The target was DNA polymerase III subunit chi from Rhodocyclales.

Target sequence: MTQVFFYHDASDNLAAACALIKGVWKKRNPLLIYAPDPQLADTVDRALWASEAGSFIPHCRADSPLAAETPILIAARLEQVAQTERLMNLSRELPPAYQRFTTLVEVVSRDEQDRLAARERVHQYRADGCTVQFFDLSQR

Starting minibinder sequence: MDLAEEIERLLHQAERQFERFPDEEIREEFEDRLEALKFLRKKARHSPGDEELLEEARRLLREVQRAIKEKVKKLRSR

Folding the sequences together gives this model.
Amino acid sequence: MTQVFFYHDASDNLAAACALIKGVWKKRNPLLIYAPDPQLADTVDRALWASEAGSFIPHCRADSPLAAETPILIAARLEQVAQTERLMNLSRELPPAYQRFTTLVEVVSRDEQDRLAARERVHQYRADGCTVQFFDLSQR
Amino acid sequence: MDLAEEIERLLHQAERQFERFPDEEIREEFEDRLEALKFLRKKARHSPGDEELLEEARRLLREVQRAIKEKVKKLRSR
């Protein structure tokens, strides 16, 4: 049963995502980041790269030759990666076959279109029997 | 210059500096930075023209050096 952690109303959802990813990295847990849009994937890649002092997080694309050795991966197609532990969704789309993952993390901005798309996904997660835990980021 | 070899030198420098001043309070931070240096070395082998990798490796080494300097300063001020 997939457990959904739903972080919502982020003023800067990319910054919120990077903070969560850093916590995952410090524990050396695997994380797959769903980025079906190439522009989104590029944005996440650069944010995890050394854009801030002391914050470099080892990561690569799922089709990289380094992927087998890298716990944090960015993928447009989730079937490229076999791990089933943790998925992060930064897109407006429902991640395909998301129920194969133990944990799904959603990070959603305040933008109206992001919120409406995310509301539809929450309805689907509940209809599929997932537990959903909400985290309000509006004060951050 | 071979970027992977230069990052290798920085990695060995960081390891030697930590071995001279091992400290459990900063061990986890050092290990995170050493892992990052090892990752940058691997990436440089696959992207030998990407000079940004070396600049990031130098930044990580400076962070290791700063942490050691703060430890030495703390010991001398007691």
């Amino acid at each position: 049963m997939t457990q959904v952690f739903f972080y919502h109303d982020a003023s800067d959802n990319l910054a919120a995502a990077c903070a969560l990813i850093k916590g995952v990295w410090k524990k050396r847990n695997p994380l797959l980041i769903y980025a079906p849009d190439p522009q989104l994937a590029d944005t996440v890649d650069r944010a995890l790269w050394a854009s801030e002092a002391g914050s470099f997080i080892p990561h690569c694309r799922a089709d990289s030759p380094l992927a087998a050795e890298t716990p944090i991966l960015i993928a447009a197609r989730l079937e490229q990666v076999a791990q089933t532990e943790r998925l992060m969704n930064l897109s407006r789309e429902l991640p395909p076959a998301y129920q194969r993952f133990t944990t799904l993390v959603e990070v959603v901005s305040r933008d109206e279109q992001d919120r409406l798309a995310a509301r539809e996904r929450v309805h689907q997660y509940r209809a599929d029997g997932c537990t959903v835990q909400f985290f309000d980021l509006s004060q951050r | 210059m071979d970027l992977a070899e230069e990052i290798e030198r920085l990695l060995h420098q960081a390891e030697r500096q930590f071995e001279r001043f091992p400290d459990e309070e900063i061990r986890e931070e050092f290990e995170d930075r050493l892992e990052a240096l090892k990752f940058l070395r691997k990436k440089a082998r696959h992207s030998p023209g990407d000079e940004e990798l070396l600049e990031e490796a130098r930044r990580l080494l400076r962070e290791v050096q700063r942490a050691i300097k703060e430890k030495v300063k703390k010991l001398r001020s007691r």

Every structure and every effect on binding described here was predicted by computation, and none was measured.

## Mutant 1: E35->S

The mutation E35->S, in the binder's second helix, was predicted to be damaging. Neither the starting design nor the mutant could be placed on the target with confidence, so no contacts were available to explain the loss of rank. The starting design remained the parent sequence, the best design so far and the basis for the next mutant.

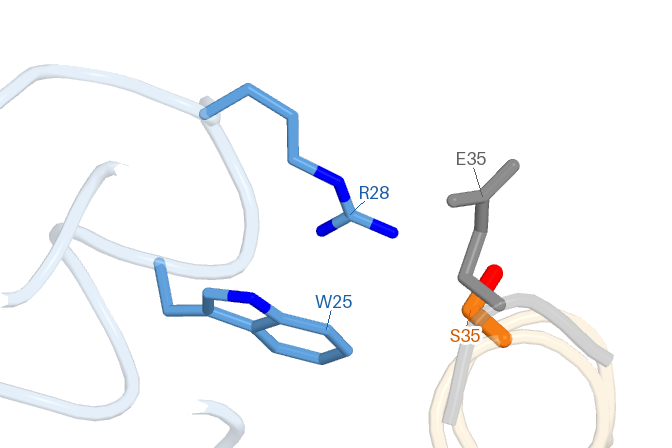
E35->S is shown near target W25 and R28, with the old side chain in gray, the new one in orange and target residues in blue. Here and below, any dashes link polar atoms that lie close in one sampled model; the text goes by what most predictions agree on, which may be fewer bonds.

## Mutant 2: K42->R

With K42->R, also in helix 2, computed binding went up. The binder now had a well-defined position on the target, in which R42 formed a salt bridge with E69 in a target loop. Lysine and arginine are both positive, but arginine reaches slightly farther and can offer a carboxylate a pair of hydrogen bonds, which may have helped anchor the helix. This mutant became the parent sequence.

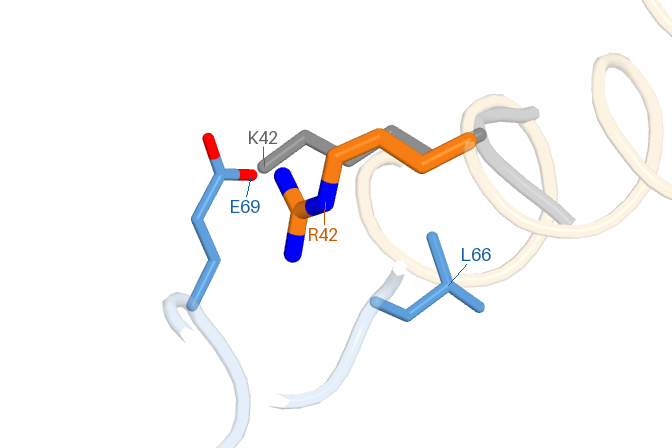
K42->R is shown with target L66 and E69.

## Mutant 3: E52->Q

Replacing a glutamate in helix 3, E52->Q, was expected to hurt. Binder E52 had only grazed target W49, yet with glutamine there the binding arrangement became uncertain. So slight a contact did not explain the result, although the similar size of the two side chains suggested that charge was involved. E52 was retained.

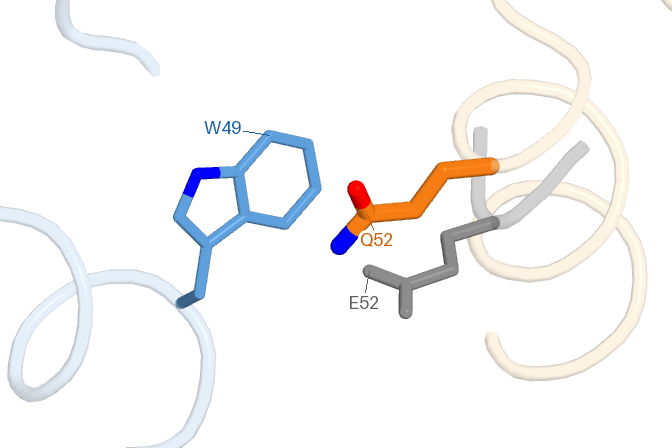
E52->Q is shown beside target W49.

## Mutant 4: E31->Y

The helix 2 mutant E31->Y was predicted to bind worse. Tyrosine, like the glutamate before it, made only marginal contact with target R28. Elsewhere, binder A36 came to rest against target F56, and binder E63 against target A53, but these gains brought no net benefit. Removing a negative charge near the positive R28 may have been the cost. The parent sequence was unchanged.

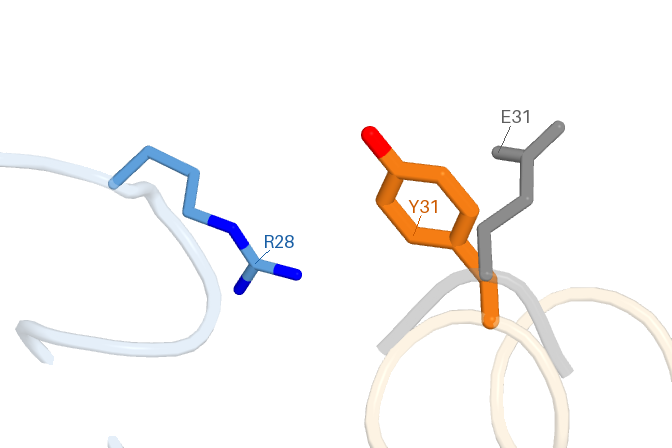
E31->Y is shown beside target R28.

## Mutant 5: F39->W

The modelled interface improved with F39->W. From helix 2, the phenylalanine had nestled against target loop residues F56, P58, H59 and L66. Tryptophan kept these contacts and added a hydrogen bond to target T70. Its larger ring system carries an NH group that phenylalanine lacks, so it probably suited a largely nonpolar patch with a polar edge. The gain came despite lost packing of binder L40 on target W49 and binder L60 on target G54. W39 was carried forward.

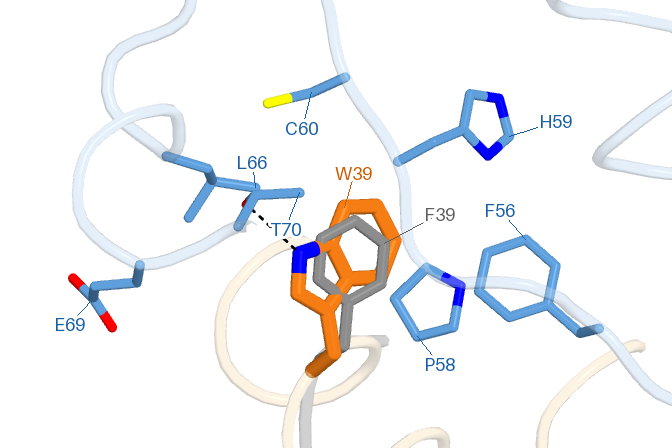
F39->W is shown among target F56, P58, H59, C60, L66, E69 and T70.

## Mutant 6: G49->D

G49->D was predicted to be tolerated, with no clear change in binding. The position lay in a binder loop, and neither residue made lasting contact with the target, which probably left room for the added charge. Binder L40 regained its contact with target W49, without evident benefit. The parent sequence kept G49.

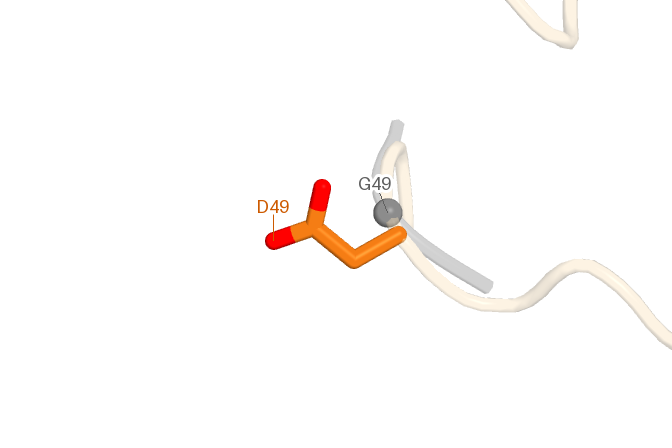
G49->D is shown with no target residue close enough to be drawn.

## Mutant 7: K43->F

Computed binding fell sharply with K43->F in helix 2. The lysine had lain against target L66, an apparently reasonable partner for phenylalanine, but the mutant could no longer be positioned reliably. Lysine can lay its flexible hydrocarbon stem on a nonpolar surface while keeping its charge in water, and a rigid ring may have been unable to fit in the same way. The mutation was discarded.

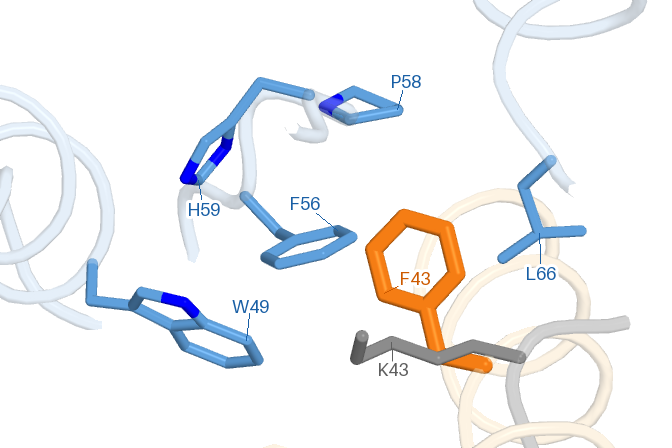
K43->F is shown with target W49, F56, P58, H59 and L66.

## Mutant 8: D32->G + K43->V

The helix 2 pair D32->G + K43->V was predicted to be damaging. Binder D32 had packed against target W25 and formed salt bridges with target K26 and R28. Glycine lost these interactions and merely brushed target F56, while V43 still touched target L66, and the binder sat in a different orientation. Both the lost charges and the poor helix-forming tendencies of glycine and valine could have contributed, but this mutant alone could not separate the two mutations. Neither was kept.

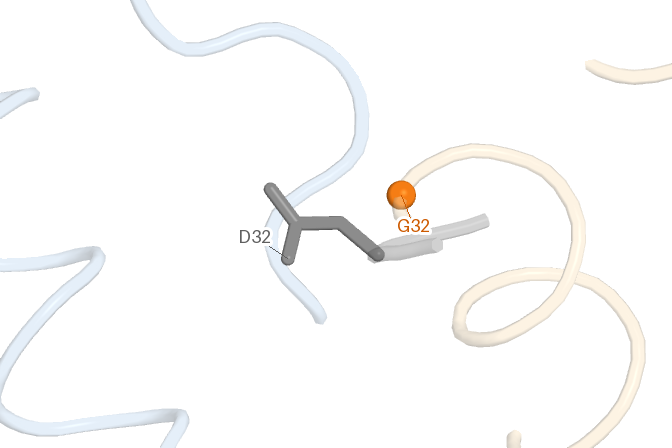
D32->G is shown with the old binder laid onto the new pose and no target residue near enough to be drawn.

## Mutant 9: D32->E + E35->D

Exchanging the acidic residues in helix 2, D32->E + E35->D, was expected neither to help nor to hurt. The longer E32 gave up the salt bridges to target K26 and R28, instead packing against W25 and K26 and hydrogen bonding to S55. Meanwhile D35 kept the contact that E35 had made with target R28, formed a salt bridge to it and also touched W25. The gains and losses may have balanced, with negative charge still facing this basic patch. The parent sequence stayed as it was.

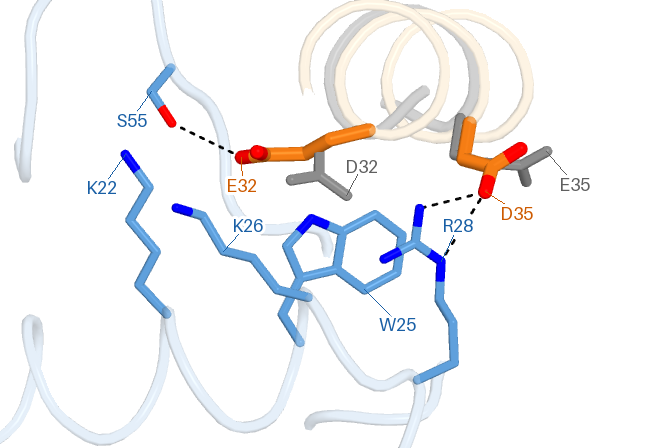
D32->E + E35->D is shown with target K22, W25, K26, R28 and S55.

## Mutant 10: K43->V

On its own, K43->V was predicted to bind far worse. Valine still contacted target L66, but the binder shifted, and packing was lost between binder D32 and target W25, binder H46 and target P65, and binder E56 and target F56. A short, branched side chain apparently could not support the arrangement that lysine allowed. This mutation was therefore sufficient to do harm without D32->G, though the contacts did not reveal why the double mutant had suffered less. K43 was retained.

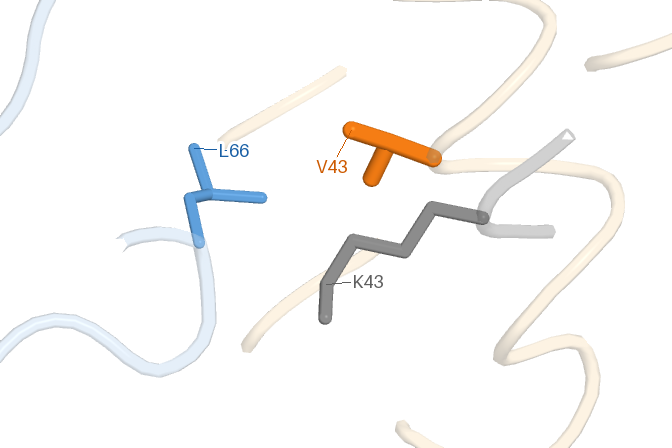
K43->V is shown beside target L66, with the old binder laid onto the new pose.

## Mutant 11: E56->I

Computed binding stayed about level with E56->I in helix 3. The glutamate had packed against target F56, and isoleucine reached both F56 and W49. Binder K43 also gained contact with target W49, and binder L60 with target F56. A nonpolar residue made chemical sense beside these aromatic rings, but the additional contacts gave no clear advantage, and the mutation was not adopted.

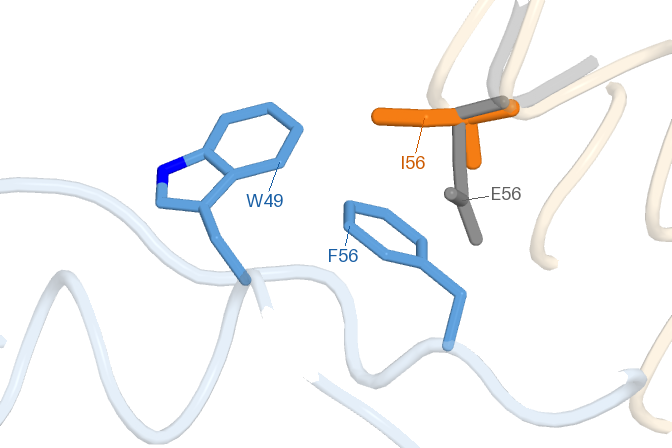
E56->I is shown with target W49 and F56.

## Mutant 12: E56->M

At the same position, E56->M was predicted to be advantageous. Methionine kept the contact with target F56 and extended it to W49. Since isoleucine had touched the same residues without benefit, nonpolar character alone was an insufficient explanation. Methionine is unbranched, flexible and well suited to helices, and its sulfur interacts favorably with aromatic rings, so it may have fitted them more comfortably. The mutant became the parent sequence.

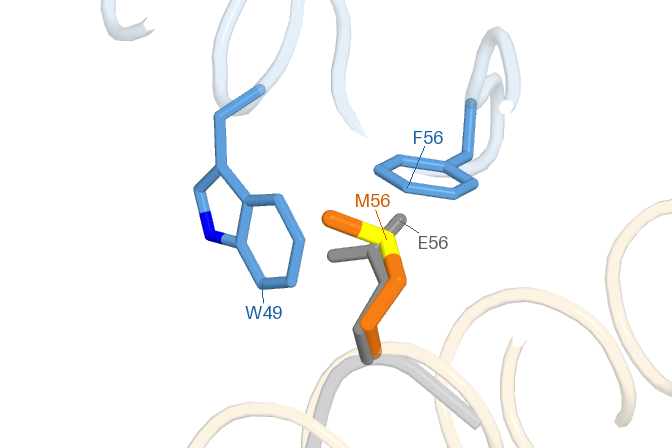
E56->M is shown with target W49 and F56.

## Mutant 13: A36->N

The modelled interface deteriorated with A36->N in helix 2. Alanine had made only light contact with target W25, F56 and P58. Asparagine packed against them and formed hydrogen bonds to target S55 and the backbone of F56. Binder W39 and K43 also gained contact with target W49, and binder L60 with target S55, while binder L53 lost its hold on W49.

The richer set of contacts did not account for the outcome. The amide may have crowded a small space or been costly to remove from water, and asparagine also favors helices less than alanine does. A36 stayed in the parent sequence.

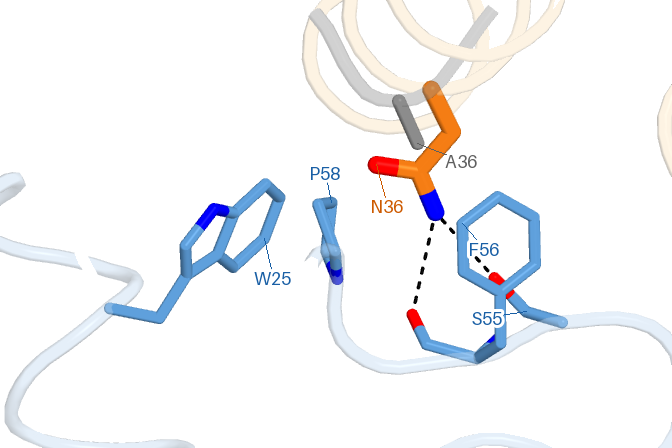
A36->N is shown among target W25, S55, F56 and P58.

## Mutant 14: W39->K

W39->K was expected to hurt severely. Tryptophan had covered target F56, P58, H59 and L66 and hydrogen bonded to T70, whereas the lysine mutant had no dependable placement on the target. A slender, charged side chain presumably could not replace the broad aromatic surface that both phenylalanine and tryptophan had supplied. W39 was kept.

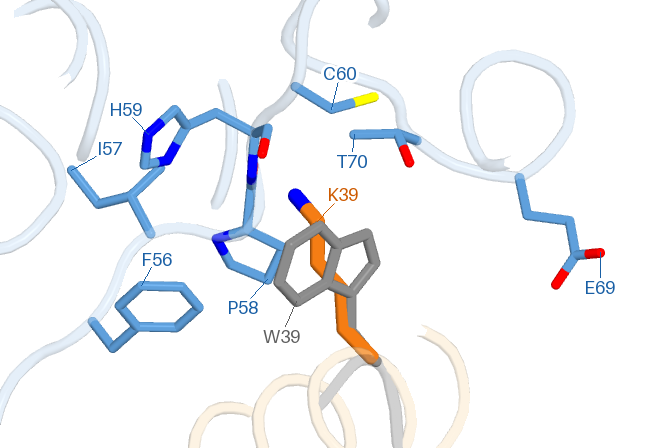
W39->K is shown laid onto the earlier design's pose, with target F56, I57, P58, H59, C60, E69 and T70.

## Mutant 15: E35->K

The charge reversal E35->K was predicted to be highly damaging. Binder E35 had rested against target R28, and with lysine in its place the model no longer settled on a binding arrangement. Repulsion from R28 was a likely cause. A preference for negative charge would also fit the earlier setback with serine and the tolerance of aspartate alongside D32->E. The mutation was dropped.

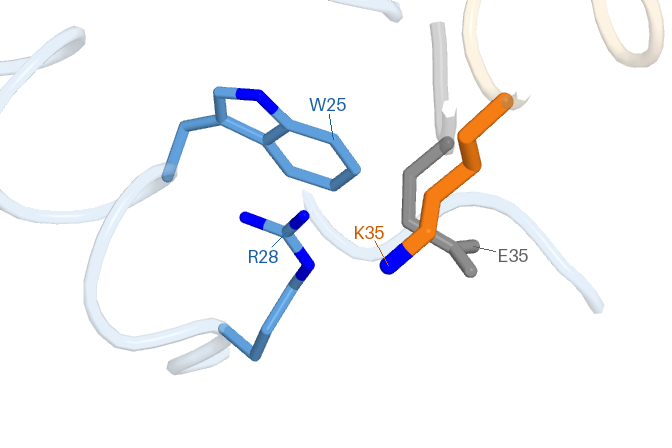
E35->K is shown near target W25 and R28.

## Mutant 16: A36->S + E52->R

The double mutant A36->S + E52->R was predicted to bind better. In helix 2, serine replaced alanine's light contacts with packing against target F56 and a hydrogen bond to its backbone. In helix 3, R52 lay against target W49, as E52 had in the parent sequence, and binder L60 gained contact with target S55.

Serine may have provided the backbone hydrogen bond without the bulk of asparagine, while arginine could have formed a cation–π interaction with the tryptophan ring. Neither mutation was tested alone, so the credit could not be divided. Both were carried forward.

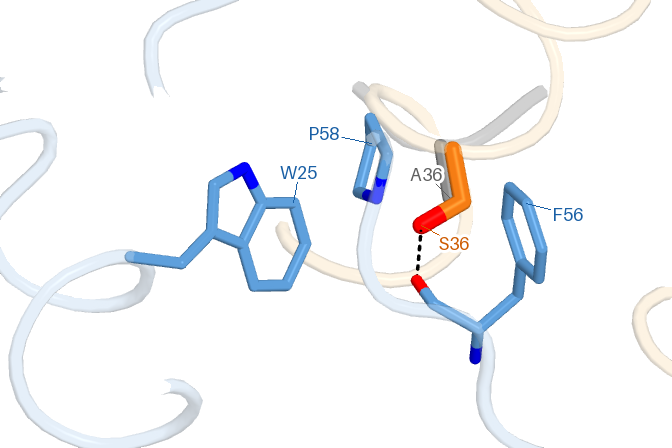
A36->S is shown with target W25, F56 and P58.

## Mutant 17: K43->F

When K43->F was introduced into this newer parent sequence, computed binding again went down steeply. This time the contacts could be examined. Where lysine had touched only target L66, phenylalanine also reached F56, P58 and H59, the patch used by binder W39. Binder W39 gained contact with target W25, binder R33 packed against target G54, and binder E35 formed a salt bridge with target R28.

However, binder E28 and D32 lost their salt bridges to target K26, and D32 lost its packing against target W25. The new ring may have competed with W39 and pulled the helix out of its favored alignment. K43 was retained.

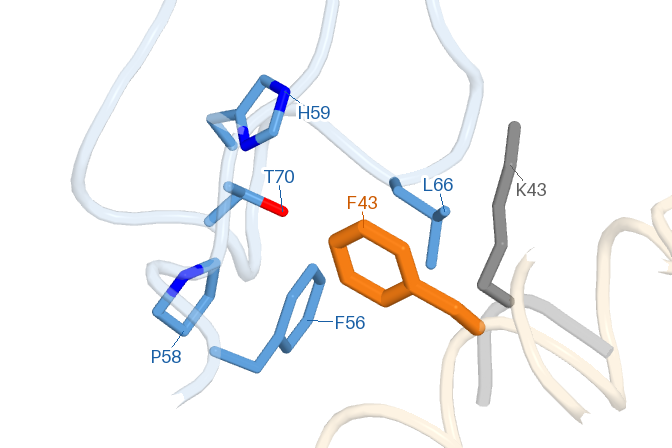
K43->F is shown with target F56, P58, H59, L66 and T70.

## The final design

Mutant 16 was the best design overall, combining A36->S + F39->W + K42->R + E52->R + E56->M. It was predicted to bind far better than the starting design, and its interface was modelled with confidence.

Final sequence: MDLAEEIERLLHQAERQFERFPDEEIREEFEDRLESLKWLRRKARHSPGDERLLEMARRLLREVQRAIKEKVKKLRSR

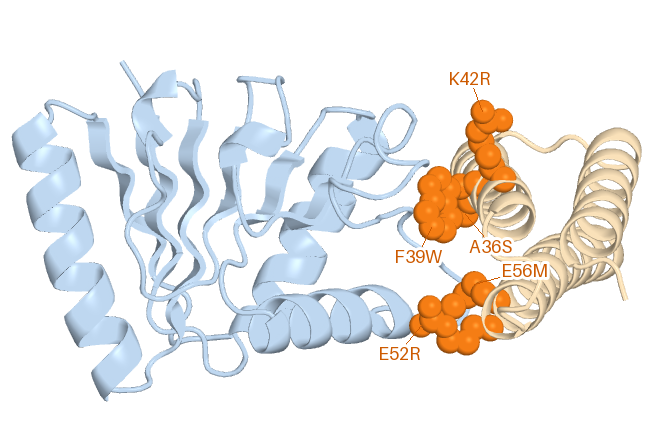
The final complex is shown with the target in pale blue, the binder in pale orange and the side chains that differ from the start as orange spheres.

The predictions favored a binder whose second helix carried most of the interface. At its center, position 39 called for a large aromatic side chain, preferably tryptophan, to cover target F56, P58, H59 and L66 and hydrogen bond to T70. Acidic binder residues E28, D32 and E35 faced the target's K26 and R28, while arginine at position 42 paired with target E69. Position 43 was best left as lysine, lying against target L66 beside binder H46, which also touched P65. Position 36 suited a small residue, and binder S36 and R33 hydrogen bonded to the target backbone at F56 and G54, respectively.

From helix 3, the favored arrangement placed R52 and L53 against target W49, and a flexible methionine at position 56 against target F56, which binder L40 and L60 also contacted. The support for R52 and S36 applied only to the pair.

The predictions argued against lysine at binder position 39, phenylalanine or valine at 43, asparagine at 36 and glutamine at 52, and against removing or reversing the negative charges near target R28. Additional contacts alone were a poor guide, and the favored side chains appeared to be those that fitted their own patch while preserving the charge pairs on either side of W39.